# Side-chain swaps in a minibinder against HdeA

The target was the acid stress chaperone HdeA from Gammaproteobacteria: MKKLTLALFISGFALSAQASEYPAKCKELIDLTFEAAELQPEIKAQLGMTKEEMLKVSEDAWKTMSDADKQSALAGCKAAAEQQKQVVEALKAQKK

The starting design was a 64-residue minibinder: MEEEEEEKRELSKLFFEALFALPRLIKIFVIAKENGDEEAEEEAKEMLRKNRKEFKKLKKALSQ

The site was largely helical. The binder's first helix ran from target Thr64 and Met65, across a mostly nonpolar surface including Leu29, Ala61 and Ala73, toward Val87 and Leu91. Its second helix lay along the stretch from target Glu42 to Val57.

All structures and all changes in binding described here came from prediction, with none measured. Each variant was compared with the parent sequence, meaning the best design at that point.

## Along the first helix

S12W+K27L caused a large decrease in predicted affinity. Binder Ser12 had rested against target Ala61 and Met65, hydrogen-bonding to Thr64 and the Ala61 backbone. Tryptophan reached target Asp60 but gave up the backbone bond and Met65, while binder Phe16 lost target Trp62 and Cys77. Binder Leu27 settled against target Val87. The bulky indole may have displaced its neighbours, although the swaps were not tested separately.

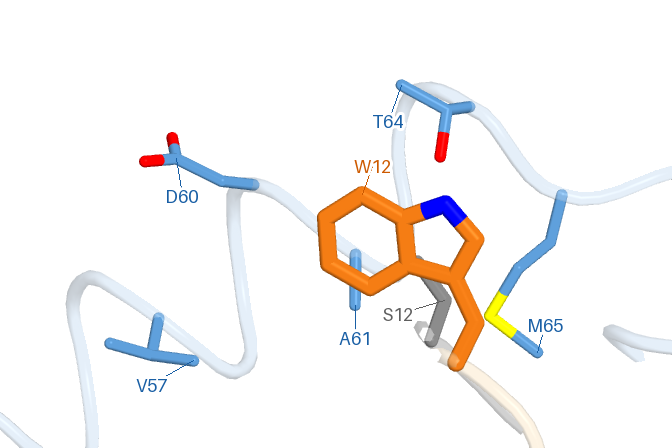
S12W is shown near target Ala61, Thr64 and Met65, with the old side chain gray, the new one orange and target residues blue. Here and below, any dashes link polar atoms that lie close in one sampled model; the description keeps to bonds found in a majority of the models.

K33A+E34Y left predicted affinity about the same. Alanine removed the salt bridge between binder Lys33 and target Glu42, while binder Tyr34 lay against target Gln94 as the glutamate had. Either that bridge contributed little or other changes offset its loss.

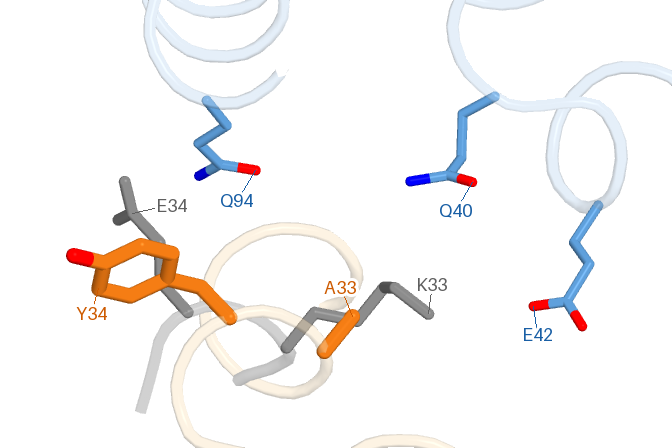
K33A+E34Y is shown with target Gln40, Glu42 and Gln94.

F20Y+R49N was expected to hurt binding. Binder Tyr20 kept the phenylalanine's contacts with target Ala73, Gly76 and Cys77 and hydrogen-bonded to the Ala73 backbone, but lost Leu29. The backbone of binder Asn49 bonded to target Gln46, while binder Arg9 lost its bond to target Thr64. The new polar contacts may not have repaid the lost packing and the cost of taking a hydroxyl out of water.

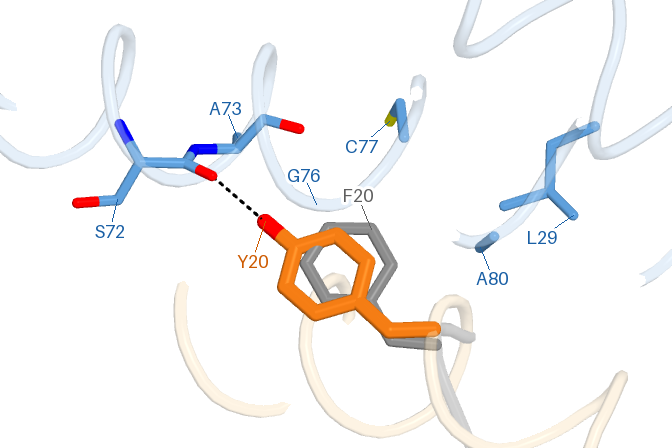
F20Y is shown among target Leu29, Ala73, Gly76 and Cys77.

Predicted affinity decreased with L22F+F29N. Binder Phe22 added target Thr33, Ile43 and Gln46 to the leucine's contact with Leu47. However, binder Asn29 only grazed target Gln40 and Glu42, where the original ring had covered these and Ile43. Binder Pro23, Val30 and Glu34 also lost contacts, suggesting that this part of the helix sat less snugly.

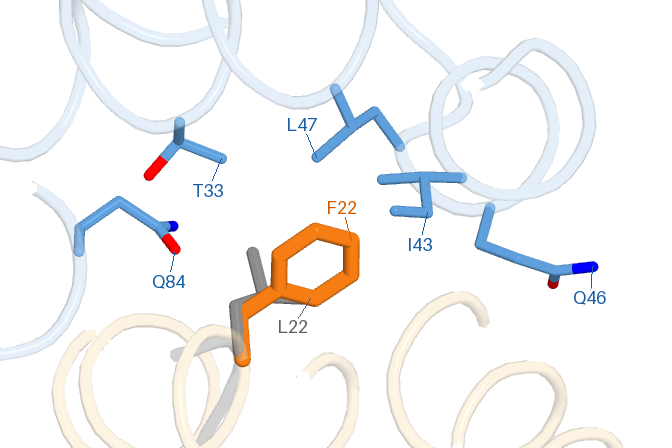
L22F is shown beside target Thr33, Ile43, Gln46 and Leu47.

With P23S+V30N, predicted affinity was essentially unchanged. Binder Ser23 replaced the proline's packing with hydrogen bonds to target Gln83 and the Ala80 backbone. At binder position 30, a nonpolar contact with target Leu91 gave way to a hydrogen bond with Gln40. Gains and losses, here and elsewhere, appeared to balance.

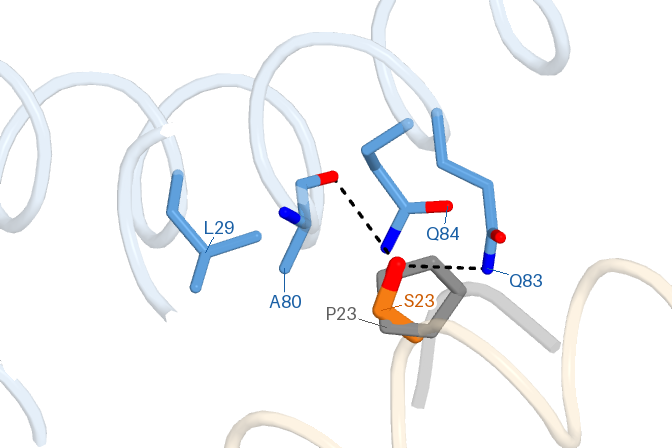
P23S is shown with target Leu29, Ala80, Gln83 and Gln84.

S12A+R49K was expected neither to help nor to hurt. Binder Ala12 stayed against target Ala61 and Met65 without the serine's hydrogen bonds, and binder Lys49 remained as peripheral to target Gln46 as the arginine had been. Set beside the tryptophan variant, this suggested that small size mattered more than hydrogen bonding at position 12.

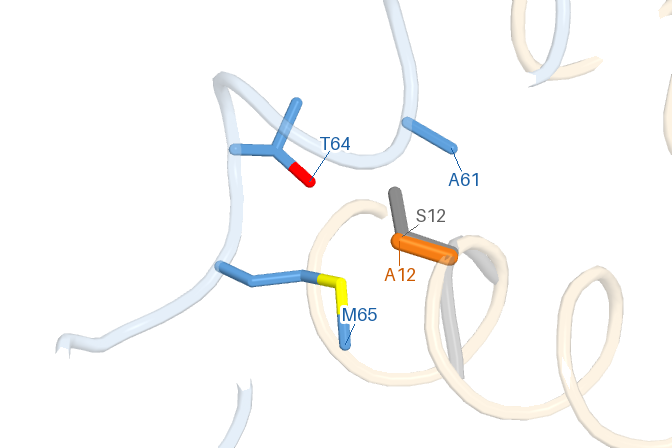
S12A is shown next to target Ala61, Thr64 and Met65.

## Around the target's Gly48 and Met65 loops

E4R+R52K increased predicted affinity and became the parent sequence. Binder position 4 had no lasting target contact before or after the swap. Binder Lys52 preserved the arginine's hydrogen bond to the target Ala45 backbone and its contacts with Gln46 and Gly48, and added Leu47. Binder Leu19 also gained target Met54. The slimmer lysine may have fitted this turn more closely, but an indirect effect of the charge reversal at position 4 could not be excluded.

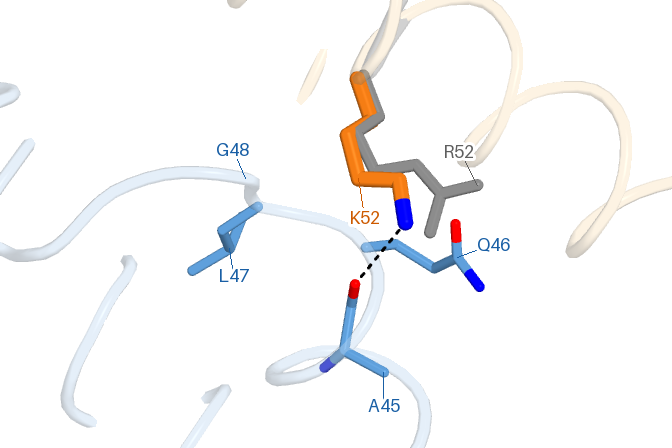
R52K is shown against target Ala45, Gln46, Leu47 and Gly48.

S12F+E34N sharply decreased predicted affinity. Binder Phe12 lay against target Asp60, Ala61 and Thr64 but lacked the serine's hydrogen bonds and its contact with Met65. Binder Phe16 again lost target Trp62, while binder Asn34 gained a hydrogen bond to target Gln94. The resemblance to the tryptophan variant, despite a different accompanying swap, strengthened the inference that position 12 had no room for a ring.

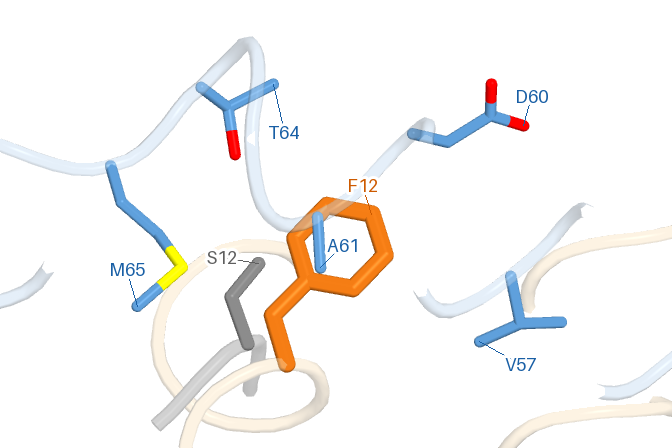
S12F is shown near target Asp60, Ala61, Thr64 and Met65.

K8H+K45S made little difference to predicted affinity. Binder His8 engaged target Thr64 more fully than the lysine had, whereas binder Ser45 gave up the salt bridge to target Glu42 and merely brushed Gln46. As with binder Lys33, an individual bridge to this glutamate seemed dispensable, perhaps because water competes well for surface charges.

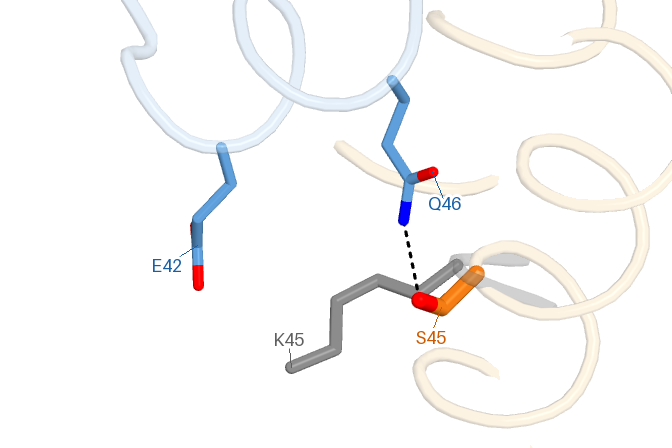
K45S is shown with target Glu42 and Gln46.

Predicted affinity held roughly steady with P23N+K52R. Binder Asn23 hydrogen-bonded to the target Ala80 backbone but lost the proline's contacts with Gln83 and Gln84. With arginine restored at binder position 52, the contact with target Leu47 disappeared. Because this reversal carried no clear penalty alongside Asn23, the earlier gain could not be assigned to Lys52 alone. The parent sequence kept its lysine.

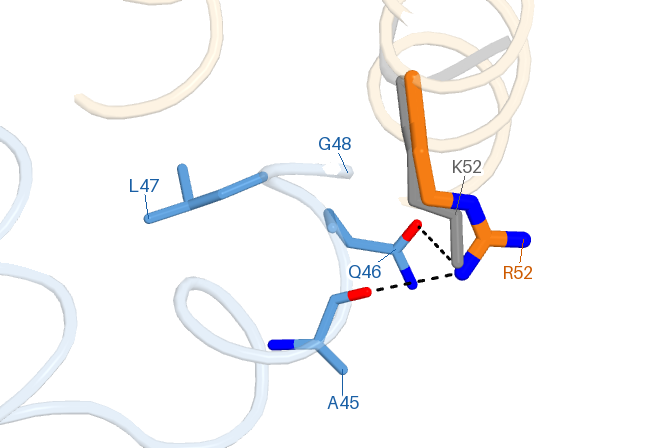
K52R is shown beside target Ala45, Gln46, Leu47 and Gly48.

R9Y+P23L was expected to hurt binding substantially. Binder position 9 moved from target Thr64 to Met65 and Ser66, with the tyrosine hydrogen-bonding to Asp69. Binder Leu23 retained target Ala80 and Gln84 but lost Gln83. Binder Leu19 and Ile26 lost target Met54 and Val87, respectively, yet the preceding variant had tolerated those same losses. The contacts did not explain so large a decrease.

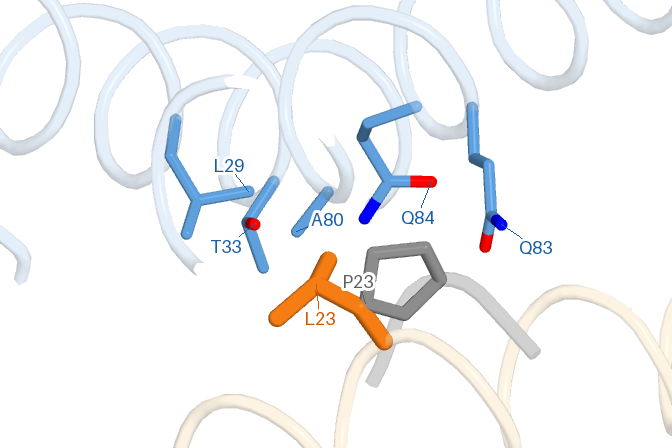
P23L is shown among target Leu29, Ala80, Gln83 and Gln84.

## The Trp62 patch and the acidic edges

K13E+F16I produced a large decrease in predicted affinity. Binder Glu13 placed a negative charge beside target Asp69, where the lysine had been. Binder Ile16 kept target Ala61 and Met65 but no longer reached Trp62, Ala73 or Cys77, and binder Ser12 lost its bond to the target Ala61 backbone. Charge repulsion and a poor fit of the shorter, β-branched isoleucine were both plausible causes.

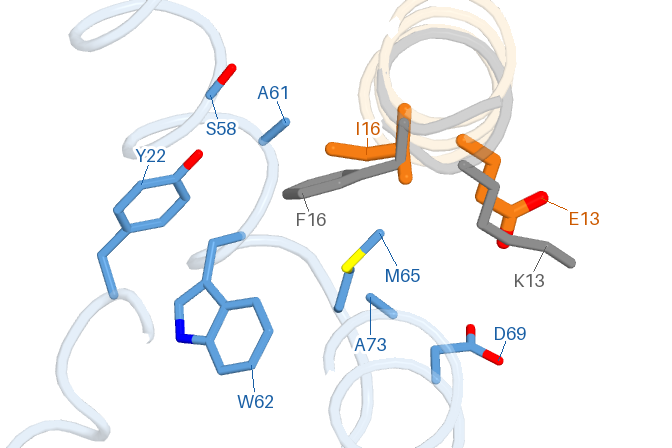
K13E+F16I is shown with target Ala61, Trp62, Met65, Asp69 and Ala73.

For F16M+K45Q, predicted affinity was comparable to that of the parent sequence. Binder Met16 touched target Ser58 and Met65 in place of the ring's broader set of partners, and binder Phe15 gained target Met49. Binder Gln45 made no salt bridge to target Glu42. An aromatic ring at position 16 thus appeared optional. Flexible methionine may have adapted where isoleucine could not, or the preceding decrease may have come mainly from K13E.

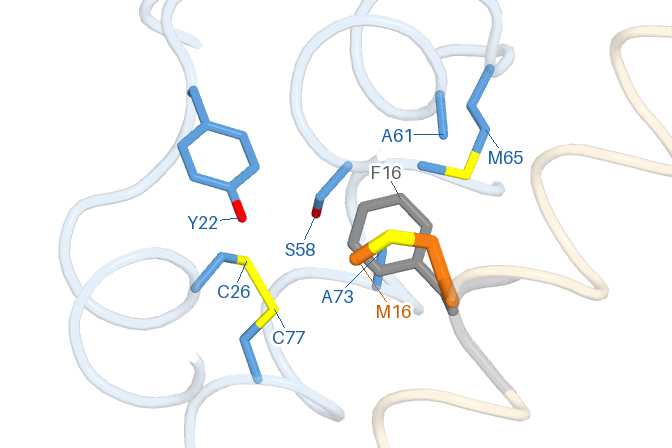
F16M is shown among target Ser58, Ala61, Met65, Ala73 and Cys77.

Predicted affinity decreased steeply with L48K+K59E. Binder Lys48 stayed against target Gln46 and added a hydrogen bond to it. Binder Glu59 still lay along target Met49 and Val57, but the salt bridge to Glu53 became a close approach of negative charges. With packing preserved, repulsion was the likelier explanation, although replacing binder Leu48 may also have had a cost.

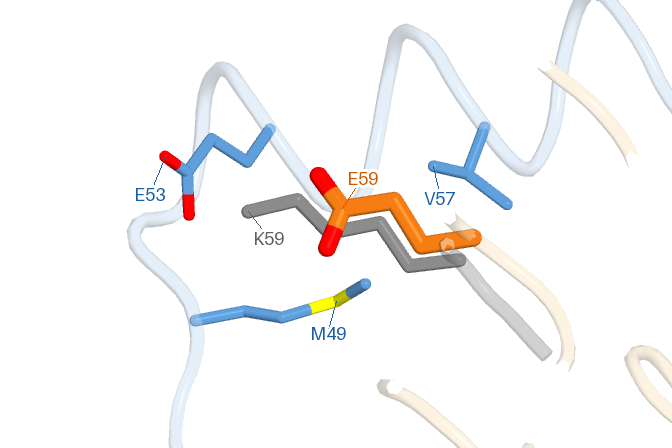
K59E is shown near target Met49, Glu53 and Val57.

## The Gln83 helix and the Leu47 surface

K27R+R49K had no appreciable effect on predicted affinity. Binder Arg27 leaned on target Val87, which the lysine had only skimmed, and binder position 49 stayed at the fringe of target Gln46. Both swaps conserved positive charge at the margin of the interface, consistent with the neutral result.

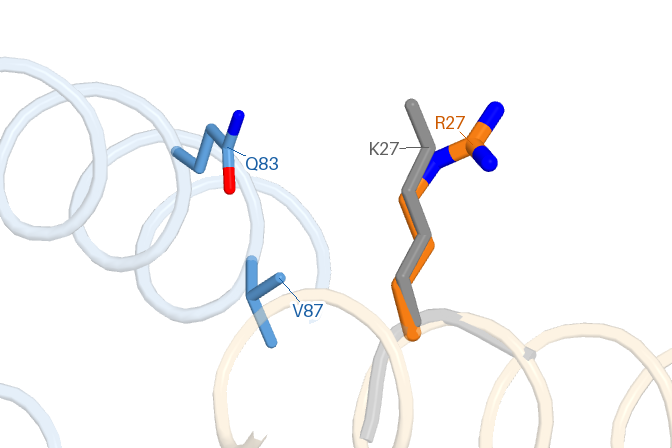
K27R is shown with target Gln83 and Val87.

P23Q+F55L was expected to help binding, and both swaps entered the parent sequence. Binder Gln23 kept target Ala80 and Gln84 and exchanged Gln83 for Leu29. Nearby, binder Lys27 gained a hydrogen bond to target Gln83, and binder Leu22 and Val30 reached target Thr33 and Val87, respectively, although binder Ile26 lost the latter. Binder Leu55 only grazed target Leu47 and Met49, whereas phenylalanine had rested on Met49 and Met54. Proline lacks the backbone NH that supports a helix, so its removal may have improved the fit. Serine, asparagine and leucine had brought no gain in their variants, however, so the benefit probably involved glutamine specifically, F55L, or both.

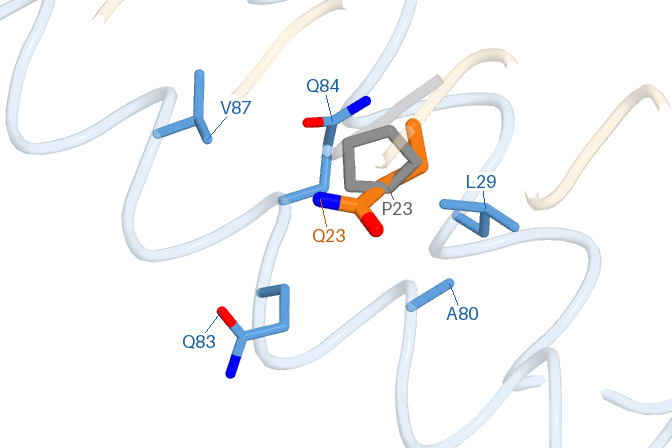
P23Q is shown among target Leu29, Ala80, Gln83, Gln84 and Val87.

L22F+K52L decreased predicted affinity. Binder Phe22 held target Thr33 but lost Leu47. Binder Leu52 remained against target Gln46 and Leu47 but lost Gly48, and its nonpolar side chain could not bond to the Ala45 backbone. Binder Leu48 also lost target Gln46. The missing hydrogen bond may have mattered, as may the ring at position 22, which had now appeared in two unfavorable variants.

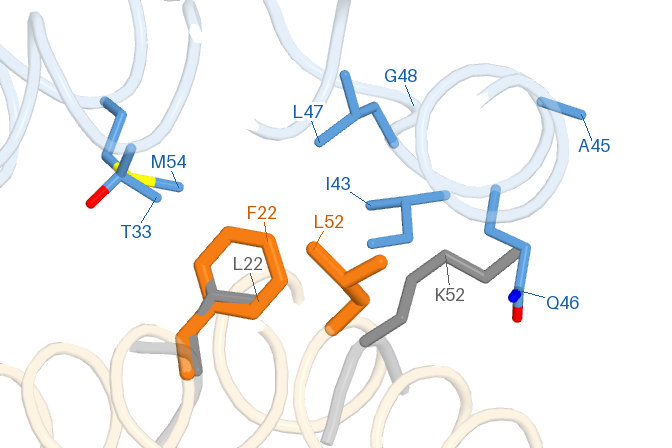
L22F+K52L is shown with target Thr33, Ala45, Gln46, Leu47 and Gly48.

K27E+K56E left predicted affinity close to that of the parent sequence and was not carried forward. Binder Glu27 lost the hydrogen bond to target Gln83 but stayed on Val87, while binder Gln23 gained a bond to target Gln84. Binder Glu56 touched target Gly48 as the lysine had. Neither glutamate contacted an acidic target residue, which may explain why these charge reversals were tolerated.

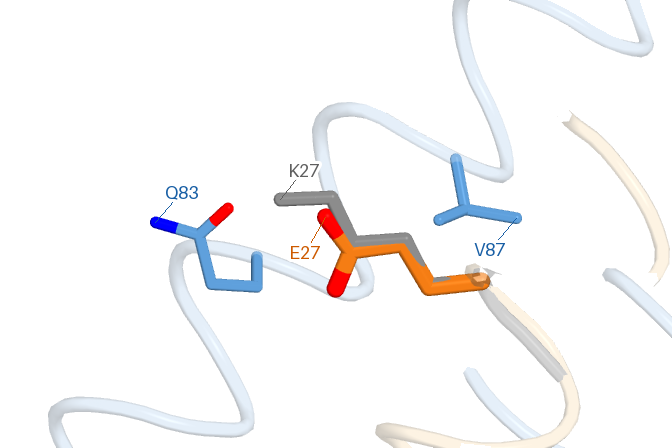
K27E is shown beside target Gln83 and Val87.

## The interface as a whole

The best design carried E4R+P23Q+R52K+F55L, with a confidently modelled interface and higher predicted affinity than the start: MEEREEEKRELSKLFFEALFALQRLIKIFVIAKENGDEEAEEEAKEMLRKNKKELKKLKKALSQ

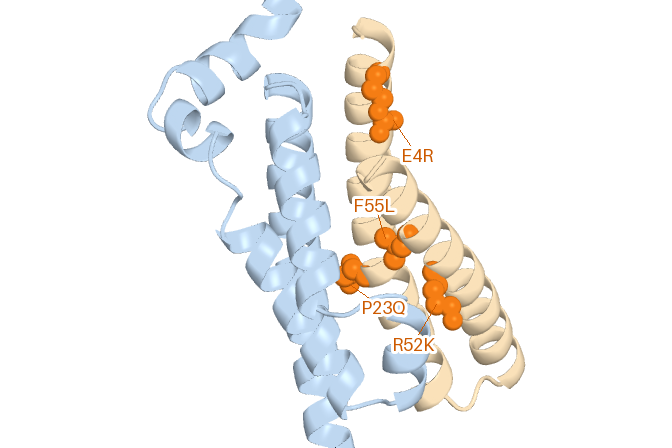
The final complex is shown with the target pale blue, the binder pale orange and the side chains that differ from the start as orange spheres.

The predictions favored a nonpolar face on the binder's first helix, formed by Phe15, Phe16, Leu19, Phe20 and Leu22 and extended by Ile26, Phe29 and Val30. Because all swaps came in pairs, preferences at single positions remained inferences. Binder position 12 suited a small residue, serine or alanine, against target Ala61 and Met65. Binder position 16 accepted phenylalanine or methionine, while positions 20 and 29 fared best with phenylalanine and position 22 with leucine. Position 23 tolerated polar side chains, and glutamine there was favored together with Leu55.

On the second helix, the predictions favored a long hydrogen-bond donor at binder position 52, lysine or arginine, facing the target Ala45 backbone, and lysine at binder position 59 beside target Glu53. Individual salt bridges to target Glu42 appeared expendable. The clearest features to avoid were aromatic bulk at binder position 12 and acidic side chains at positions 13 and 59, opposite target Asp69 and Glu53. The accompanying swaps F16I and L48K remained suspect, and R9Y+P23L was strongly disfavored as a pair.